# Nanobody substitutions against a Pseudonocardiaceae UTRA domain-containing protein

The target was a UTRA domain-containing protein from Pseudonocardiaceae, possibly a single domain of it. Its site comprised a loop and the neighboring strands.

Target sequence: MLTVHQVRLRHEDELMAIPEVVAVTEHENAEMPLIRVFITGRPQRARIPAVLDGYPVEVLIRRKRPF

Starting nanobody: QVQLVESGGGLVQAGGSLRLSCAASGRTLSDYVVGWFRQAPGKEREIVGAILVASGKTYYADSVRGRVTISRDYAQNTVYLQMNSLKPEDTAVYYCAAALYYSLDELPSPGLYQYWGQGTQVTVSS

Predicted starting complex, target first:
């Protein structure tokens, strides 16, 4: 069984190739490990799997940083 | 293939509450985003809310925010729509729908969802 870290590494390049995606992270919590996919805002039209290798995938909007 | 069946609809007085169920067979809902939609006579099908079943994260339409709650039960392979403070304007056929893939902008769109239930009628009298 893959860890959420291994699953993120397995899928990161594929997800980062989506133009709206700016980051992919793992959140390892003993109760609910998950992957987060950060996008630059709306509209976002690329469809992302709801689950990858048994871990939930949450899409979040990340505001562009001023730097 | 997943098959979806809604239940729990009926006649209820204004101010009342109702819980709808979306029971799935064929596959576990844990791989899906599930959306609840409704369609009143003469209107287009509209989103009520959605849930990422595996994480439990929910999204709600502004028109129902604060009055509805979407939840899931893994053991029953079922998603629920709890509706409170019902109004005659909530009268509609309610549908659940499921998709393996999603985007935030498409969650309200029926075209995102691949699998649909047959619907359950909710009628709210004054």
């Amino acid at each position: 069984m893959l860890t959420v870290h291994q699953v993120r590494l397995r899928h990161e390049d594929e997800l980062m190739a989506i133009p709206e995606v700016v980051a992919v992270t793992e959140h390892e919590n003993a109760e609910m490990p998950l992957i987060r996919v950060f996008i630059t805002g709306r509209p976002q039209r690329a469809r992302i799997p709801a689950v990858l290798d048994g871990y939930p995938v949450e899409v979040l909007i990340r505001r562009k940083r001023p730097f | 293939q997943v098959q979806l069946v809604e239940s729990g609809g009926g006649l209820v007085q204004a101010g009342g509450s109702l819980r709808l169920s979306c029971a799935a067979s064929g596959r576990t809902l844990s791989d899906y985003v599930v959306g609840w939609f409704r369609q009143a006579p003469g209107k287009e099908r509209e989103i009520v809310g959605a849930i990422l079943v595996a994480s439990g994260k929910t999204y709600y339409a502004d028109s129902v925010r604060g009055r509805v709650t979407i939840s899931r039960d893994y053991a029953q392979n079922t998603v629920y729509l709890q509706m409170n403070s019902l109004k005659p304007e909530d009268t509609a056929v309610y549908y659940c729908a499921a998709a393996l893939y999603y985007s935030l902008d498409e969650l309200p769109s029926p075209g995102l969802y691949q699998y649909w239930g047959q619907g359950t009628q909710v009628t709210v009298s004054s």

All structures and binding outcomes were computed from modeled complexes, and none was measured.

In the starting model, the binder's CDR3 ran along target loop residues R42 to A50 and reached strand residues V57, V59 and I61, while CDR2 lay against target P56 and E58. Every substitution was in the binder, and each variant was compared with its parent, the best design up to that point.

## V33G, K57H, S103V and D105K

With these four substitutions, binding was predicted to be far poorer. No reliable pose emerged. In the parent, binder S103 hydrogen-bonded to the target's Q44 backbone, and binder D105 formed a salt bridge with target R42. Lysine would face that arginine with a like charge, although the other substitutions may also have mattered.

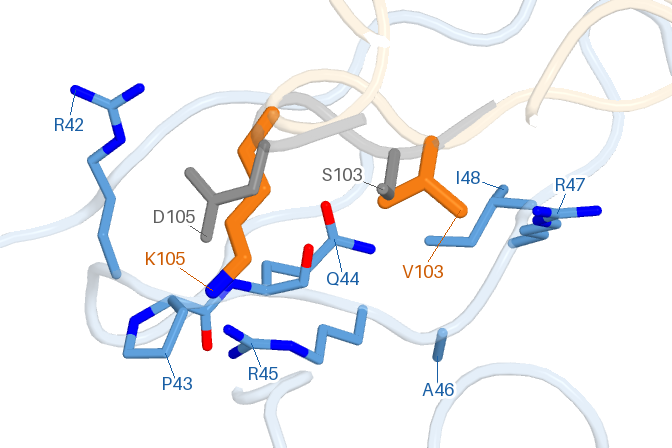
S103V and D105K laid onto the parent's pose near target R42 to I48, with old side chains gray, new ones orange and target residues blue. The close-ups each come from a single predicted structure, whose polar contacts are dashed; the description keeps to bonds found in a majority of the models.

## K57S

The predicted effect of K57S was favorable. The CDR2 lysine had rested against target E58 without a salt bridge, whereas serine hydrogen-bonded to it. A short polar side chain may have been easier to accommodate than a long, flexible one. This variant became the parent.

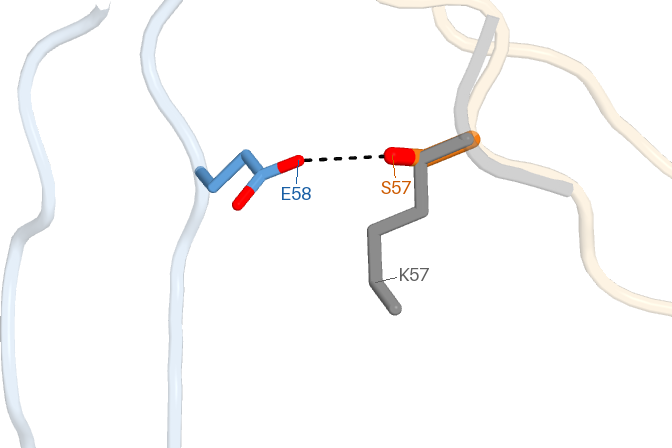
K57S beside target E58.

## Y101R and L112F

Judged against the parent, Y101R with L112F greatly diminished predicted binding. Binder Y101 had covered target R47, I48 and P49, and binder L112 also leaned on that arginine. The variant could not be placed reliably. Repulsion between the new arginine and target R47 was one possible cause.

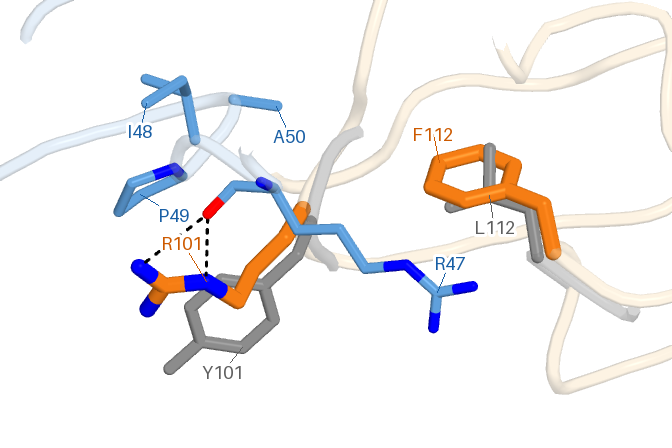
Y101R and L112F with target R47 to A50.

## S103P

The S103P variant was expected to bind far less strongly. The serine had hydrogen-bonded to the target's Q44 backbone and touched Q44 and R45, but the variant had no dependable pose. Proline lacks both the hydroxyl and the backbone NH, and its ring may have distorted this part of CDR3.

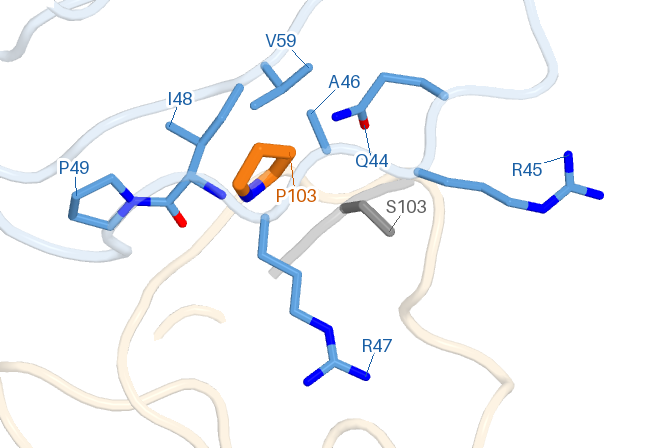
S103P laid onto the parent's pose near target Q44 to P49 and V59.

## S55V, Y101M, S103H and E106D

Carrying these substitutions, the modeled complex appeared far less stable than the parent's. Its geometry was uncertain. Histidine may have crowded the target loop where binder S103 had fitted, and aspartate shortened the side chain that had formed a salt bridge with target R47. Neither effect was isolated.

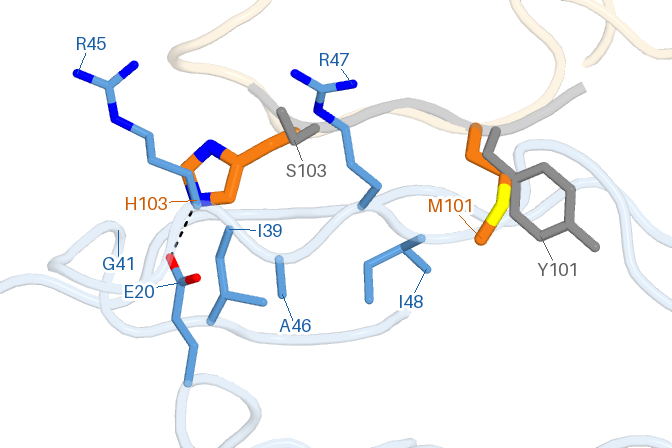
S103H and Y101M with target residues including R45 to I48.

## E106Q

With E106Q alone, binding was predicted to be much poorer. The salt bridge to target R47 gave way to a hydrogen bond with the target's Q44 backbone. Binder S103 also lost its packing against target Q44 and R45, and binder L104 lost its backbone hydrogen bond to Q44. In this background, the cost may have come from disturbed neighbors as well as the missing charge.

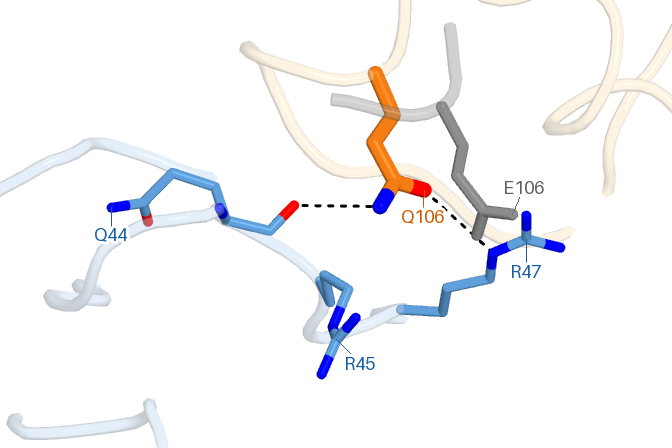
E106Q with target Q44, R45 and R47.

## S103P, E106S, P110S and L112F

The computed effect of this combination was strongly unfavorable. None of the four new residues kept a persistent target contact, although binder S103, E106 and L112 had all engaged the target loop. Binder Y102 traded packing against target A50 for V57 and E58, suggesting that CDR3 had shifted toward the strand.

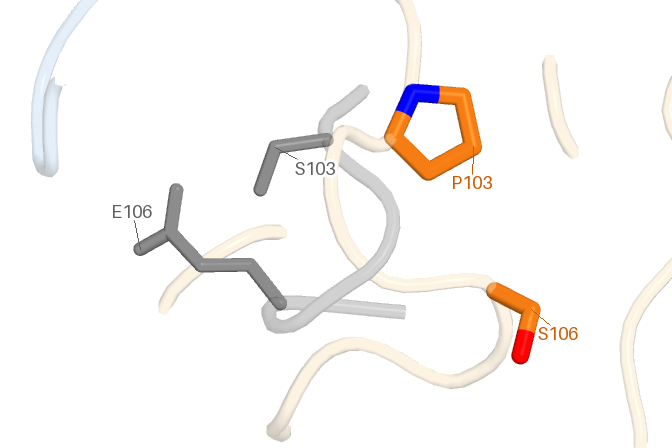
S103P and E106S, with the parent laid onto the variant's pose and no target residues drawn.

## Y32F, S55L, Y101M and E106Q

Relative to the parent, these substitutions improved predicted binding. In CDR2, L55 reached target E58 as well as P56, plausibly covering more of the strand. Binder M101 preserved the tyrosine's packing against target R47, I48 and P49, while F32 in CDR1 still only grazed target A50. Binder Q106 replaced the salt bridge with packing against target R47 and hydrogen bonds to R47 and the R45 backbone.

Some contacts disappeared, including the hydrogen bond from binder S57 to target E58. No single substitution could be credited, but the effect of E106Q evidently depended on its surroundings. All four were carried forward.

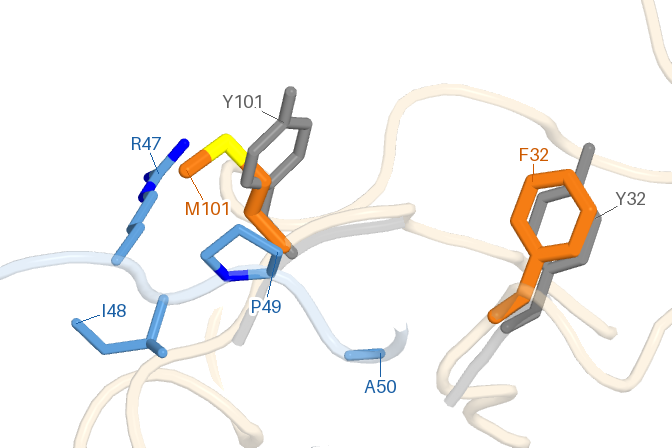
Y101M and Y32F with target R47 to A50.

## F32G, Y102F, L104I and D105E

This variant was predicted to bind far less strongly, and it had no trustworthy pose. Binder Y102 had bridged the site, pairing its backbone with target I48 while hydrogen-bonding to the target backbone at V57 and V59. Phenylalanine keeps the ring but lacks the hydroxyl, a plausible cause that could not be separated from the other changes.

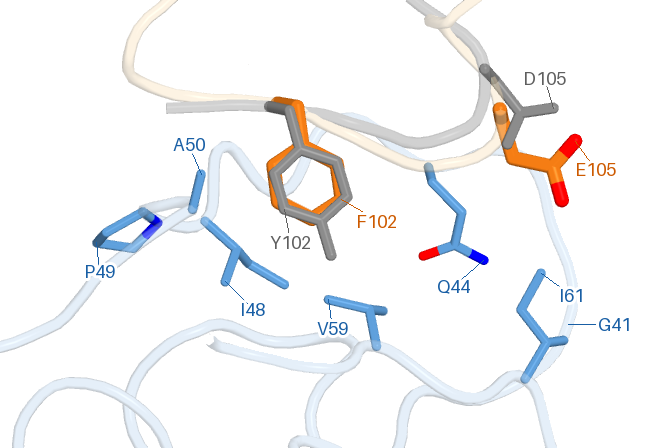
Y102F and D105E with target residues including Q44, I48, V59 and I61.

## S30G, D31L, Y102V and D105N

With these changes, the computed complex appeared much less stable, and its pose was unresolved. Binder S30 and D31 in CDR1 had only brushed the target. The likelier causes lay in CDR3, where valine could not match the tyrosine's reach and asparagine removed the charge facing target R42.

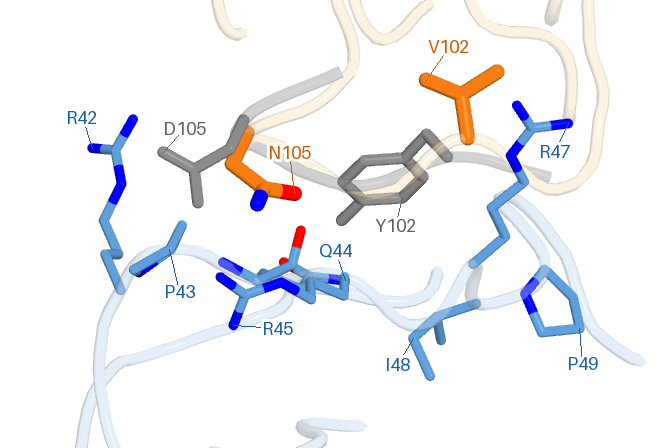
Y102V and D105N laid onto the parent's pose near target R42 to R45 and R47 to P49.

## D105L

With D105L, binding was expected to be poorer. Leucine lay against target Q44 but gave up the aspartate's salt bridge to target R42 and hydrogen bond to the Q44 backbone. Binder Q106 also lost its bond to the target's R45 backbone. The new nonpolar contact apparently did not repay those losses.

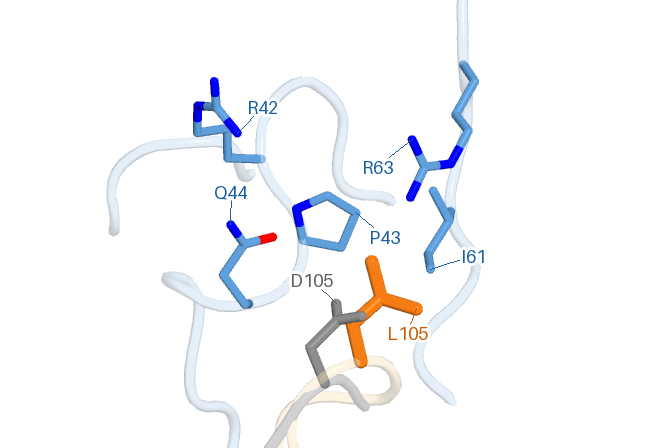
D105L with target R42, P43, Q44, I61 and R63.

## S103Q

The modeled effect of S103Q was unfavorable. Glutamine reached further than serine, adding a hydrogen bond to the target's R45 backbone and packing against A46 and R47. However, binder Q106 lost its hydrogen bonds to target R45 and R47, and binder L112 came off R47. The larger side chain seemed to gain contacts at its neighbors' expense.

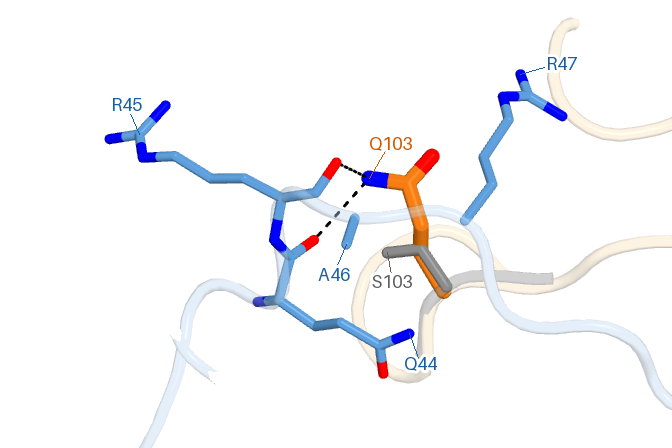
S103Q with target Q44 to R47.

## L55Y, Y102N, G111A and L112W

Compared with the parent, this set sharply diminished predicted binding and left no credible pose. Asparagine at binder position 102 was probably too short to span the target's loop and strand. Added bulk beside target P56 and R47 may also have contributed.

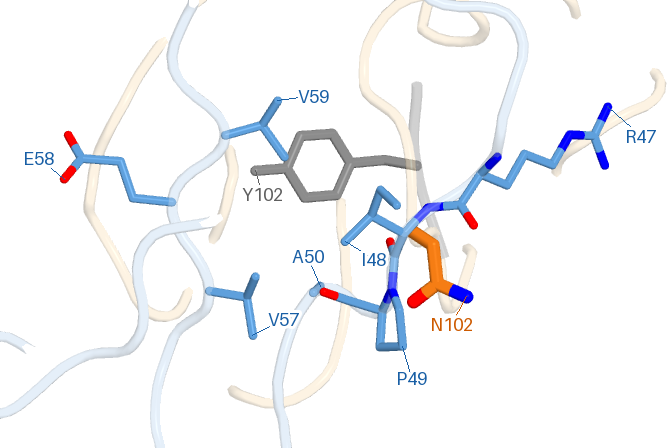
Y102N laid onto the parent's pose near target R47 to A50 and V57 to V59.

## Y102E

The Y102E variant was predicted to bind far more weakly. It could not be positioned reliably, and here one substitution was responsible. The tyrosine had packed against target P49, A50 and V59, a nonpolar setting that probably suited an aromatic ring much better than a carboxylate.

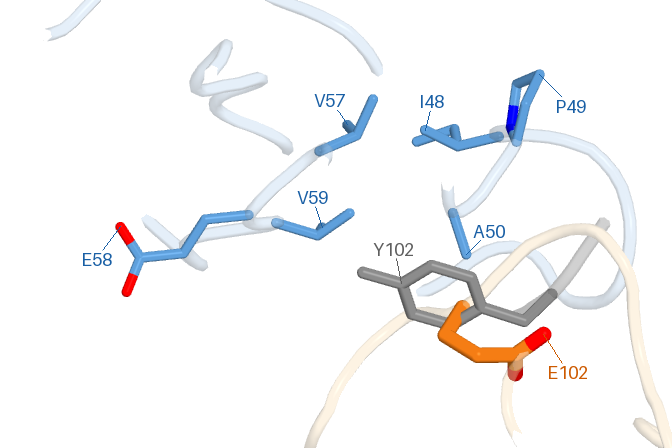
Y102E with target I48 to A50 and V57 to V59.

## L100A, M101Y, S103E and Q106S

Bearing these substitutions, the modeled complex looked far less stable. Binder A100 kept the backbone pairing with target A50, and binder Y101 kept the methionine's contacts. Binder E103 lay against target R45 to R47 but lost the hydrogen bond to Q44, while binder S106 made no lasting contact. The salt bridge from binder D105 to target R42 and the packing of binder L112 against target R47 also vanished, making positions 103 and 106 the likelier causes.

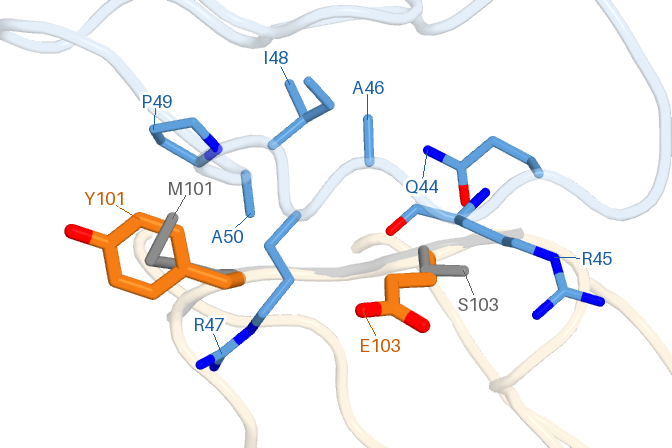
M101Y and S103E with target Q44 to A50.

## Y102D and D105Q

With Y102D and D105Q, binding was expected to be far poorer, and no convincing pose was found. Aspartate put a short, charged side chain where the tyrosine ring had met target A50 and V59. Its resemblance to Y102E pointed to that position, although D105Q also removed a charged partner for target R42.

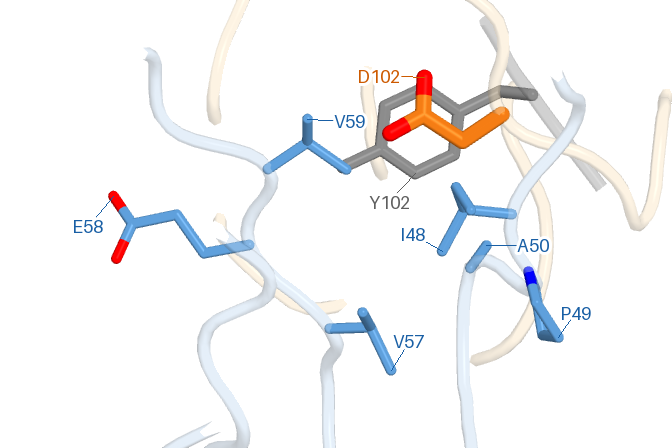
Y102D laid onto the parent's pose near target I48 to A50 and V57 to V59.

## Y102N and S103H

The predicted effect of this pair was strongly unfavorable, with no well-defined pose. It removed the ring that reached target V59 and enlarged the residue beside target Q44, which may have loosened the hold on strand and loop together.

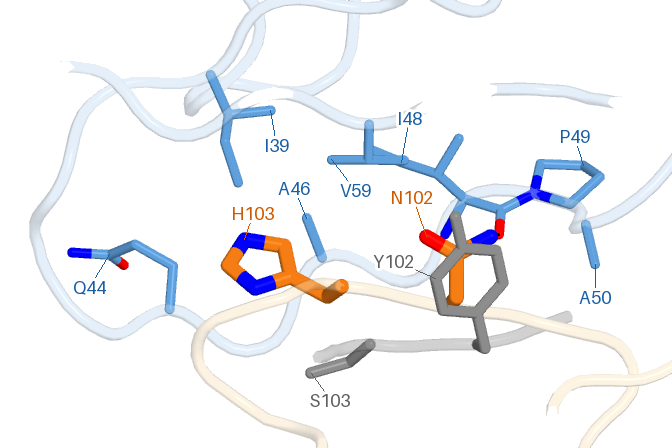
Y102N and S103H with target residues including Q44, A46, I48 and V59.

## L104P and D105Q

Judged against the parent, L104P with D105Q improved predicted binding. Proline gave up the leucine's backbone hydrogen bond to target Q44 but touched target I61 as well as V59. Binder Q105 left target R42 and P43 and settled against G41, Q44 and I61.

Nearby, binder S103 moved its hydrogen bond from the target's Q44 backbone to that of A46, and binder Q106 bonded to the Q44 backbone. The backbone of binder G111 gained a bond to target R47. Proline may have stabilized a CDR3 shape that made the salt bridge dispensable, but neither substitution was tested alone. Both were carried forward.

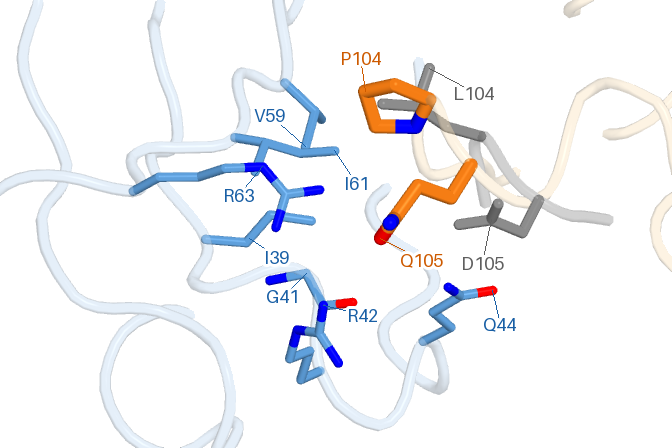
D105Q and L104P with target residues including G41, R42, Q44, V59 and I61.

## L100I and Y102K

This variant was expected to bind much less strongly, and its placement was uncertain. Binder L100 had bonded to target A50 through the backbone, which isoleucine could in principle preserve. The likelier problem was a flexible, charged lysine replacing the ring against target A50 and V59.

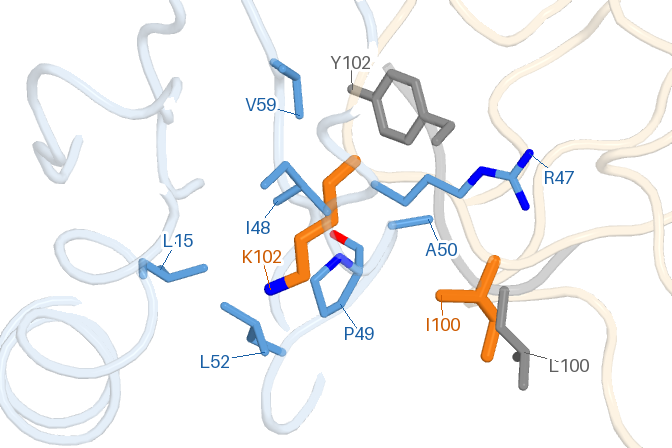
Y102K and L100I laid onto the parent's pose near target residues including R47 to A50 and V59.

## The design carrying Y32F, S55L, K57S, Y101M, L104P, D105Q and E106Q

The best design combined these seven substitutions. It had a confidently modeled interface and was predicted to bind far better than the starting nanobody.

Final sequence: QVQLVESGGGLVQAGGSLRLSCAASGRTLSDFVVGWFRQAPGKEREIVGAILVALGSTYYADSVRGRVTISRDYAQNTVYLQMNSLKPEDTAVYYCAAALMYSPQQLPSPGLYQYWGQGTQVTVSS

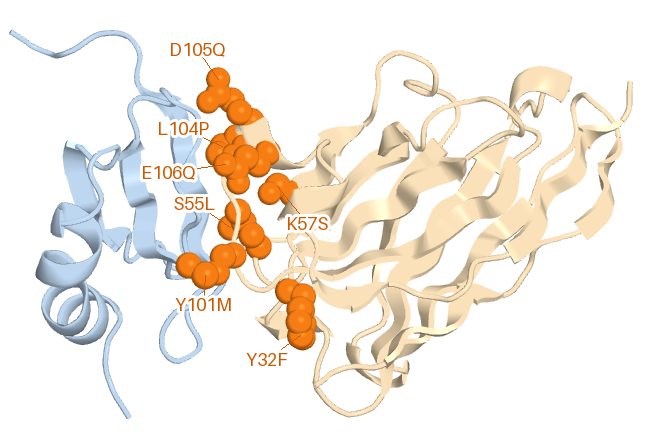
The whole final complex, with the target pale blue, the binder pale orange and side chains that differ from the start as orange spheres.

## What the predictions favored

The predictions favored a CDR3 that joined the target's loop to its strand. Binder positions 100 and 102 paired with the target backbone at A50 and I48, and Y102 supplied both a ring for packing and a hydroxyl for the backbone at target V57 and V59. Every variant replacing it fared far worse, though only Y102E was tested alone. Binder position 103 favored a small, polar serine, as all variants with proline or larger residues there fared worse.

Around this core, the models accepted methionine or tyrosine at binder position 101 and retained leucine at 112, both against target R47. Leucine at 55 covered target P56 and E58 within a favorable combination, and serine was preferred to lysine at 57. Binder positions 104 to 106 were best treated together, with proline against target V59 and I61, followed by glutamines that packed and hydrogen-bonded along the site.

The predictions argued against adding positive charge to CDR3 beside this arginine-rich loop, although those substitutions always came with others. They also argued against removing a salt bridge without compensation: D105L and E106Q each lowered predicted binding alone, and the charges proved dispensable only in combinations that formed new contacts.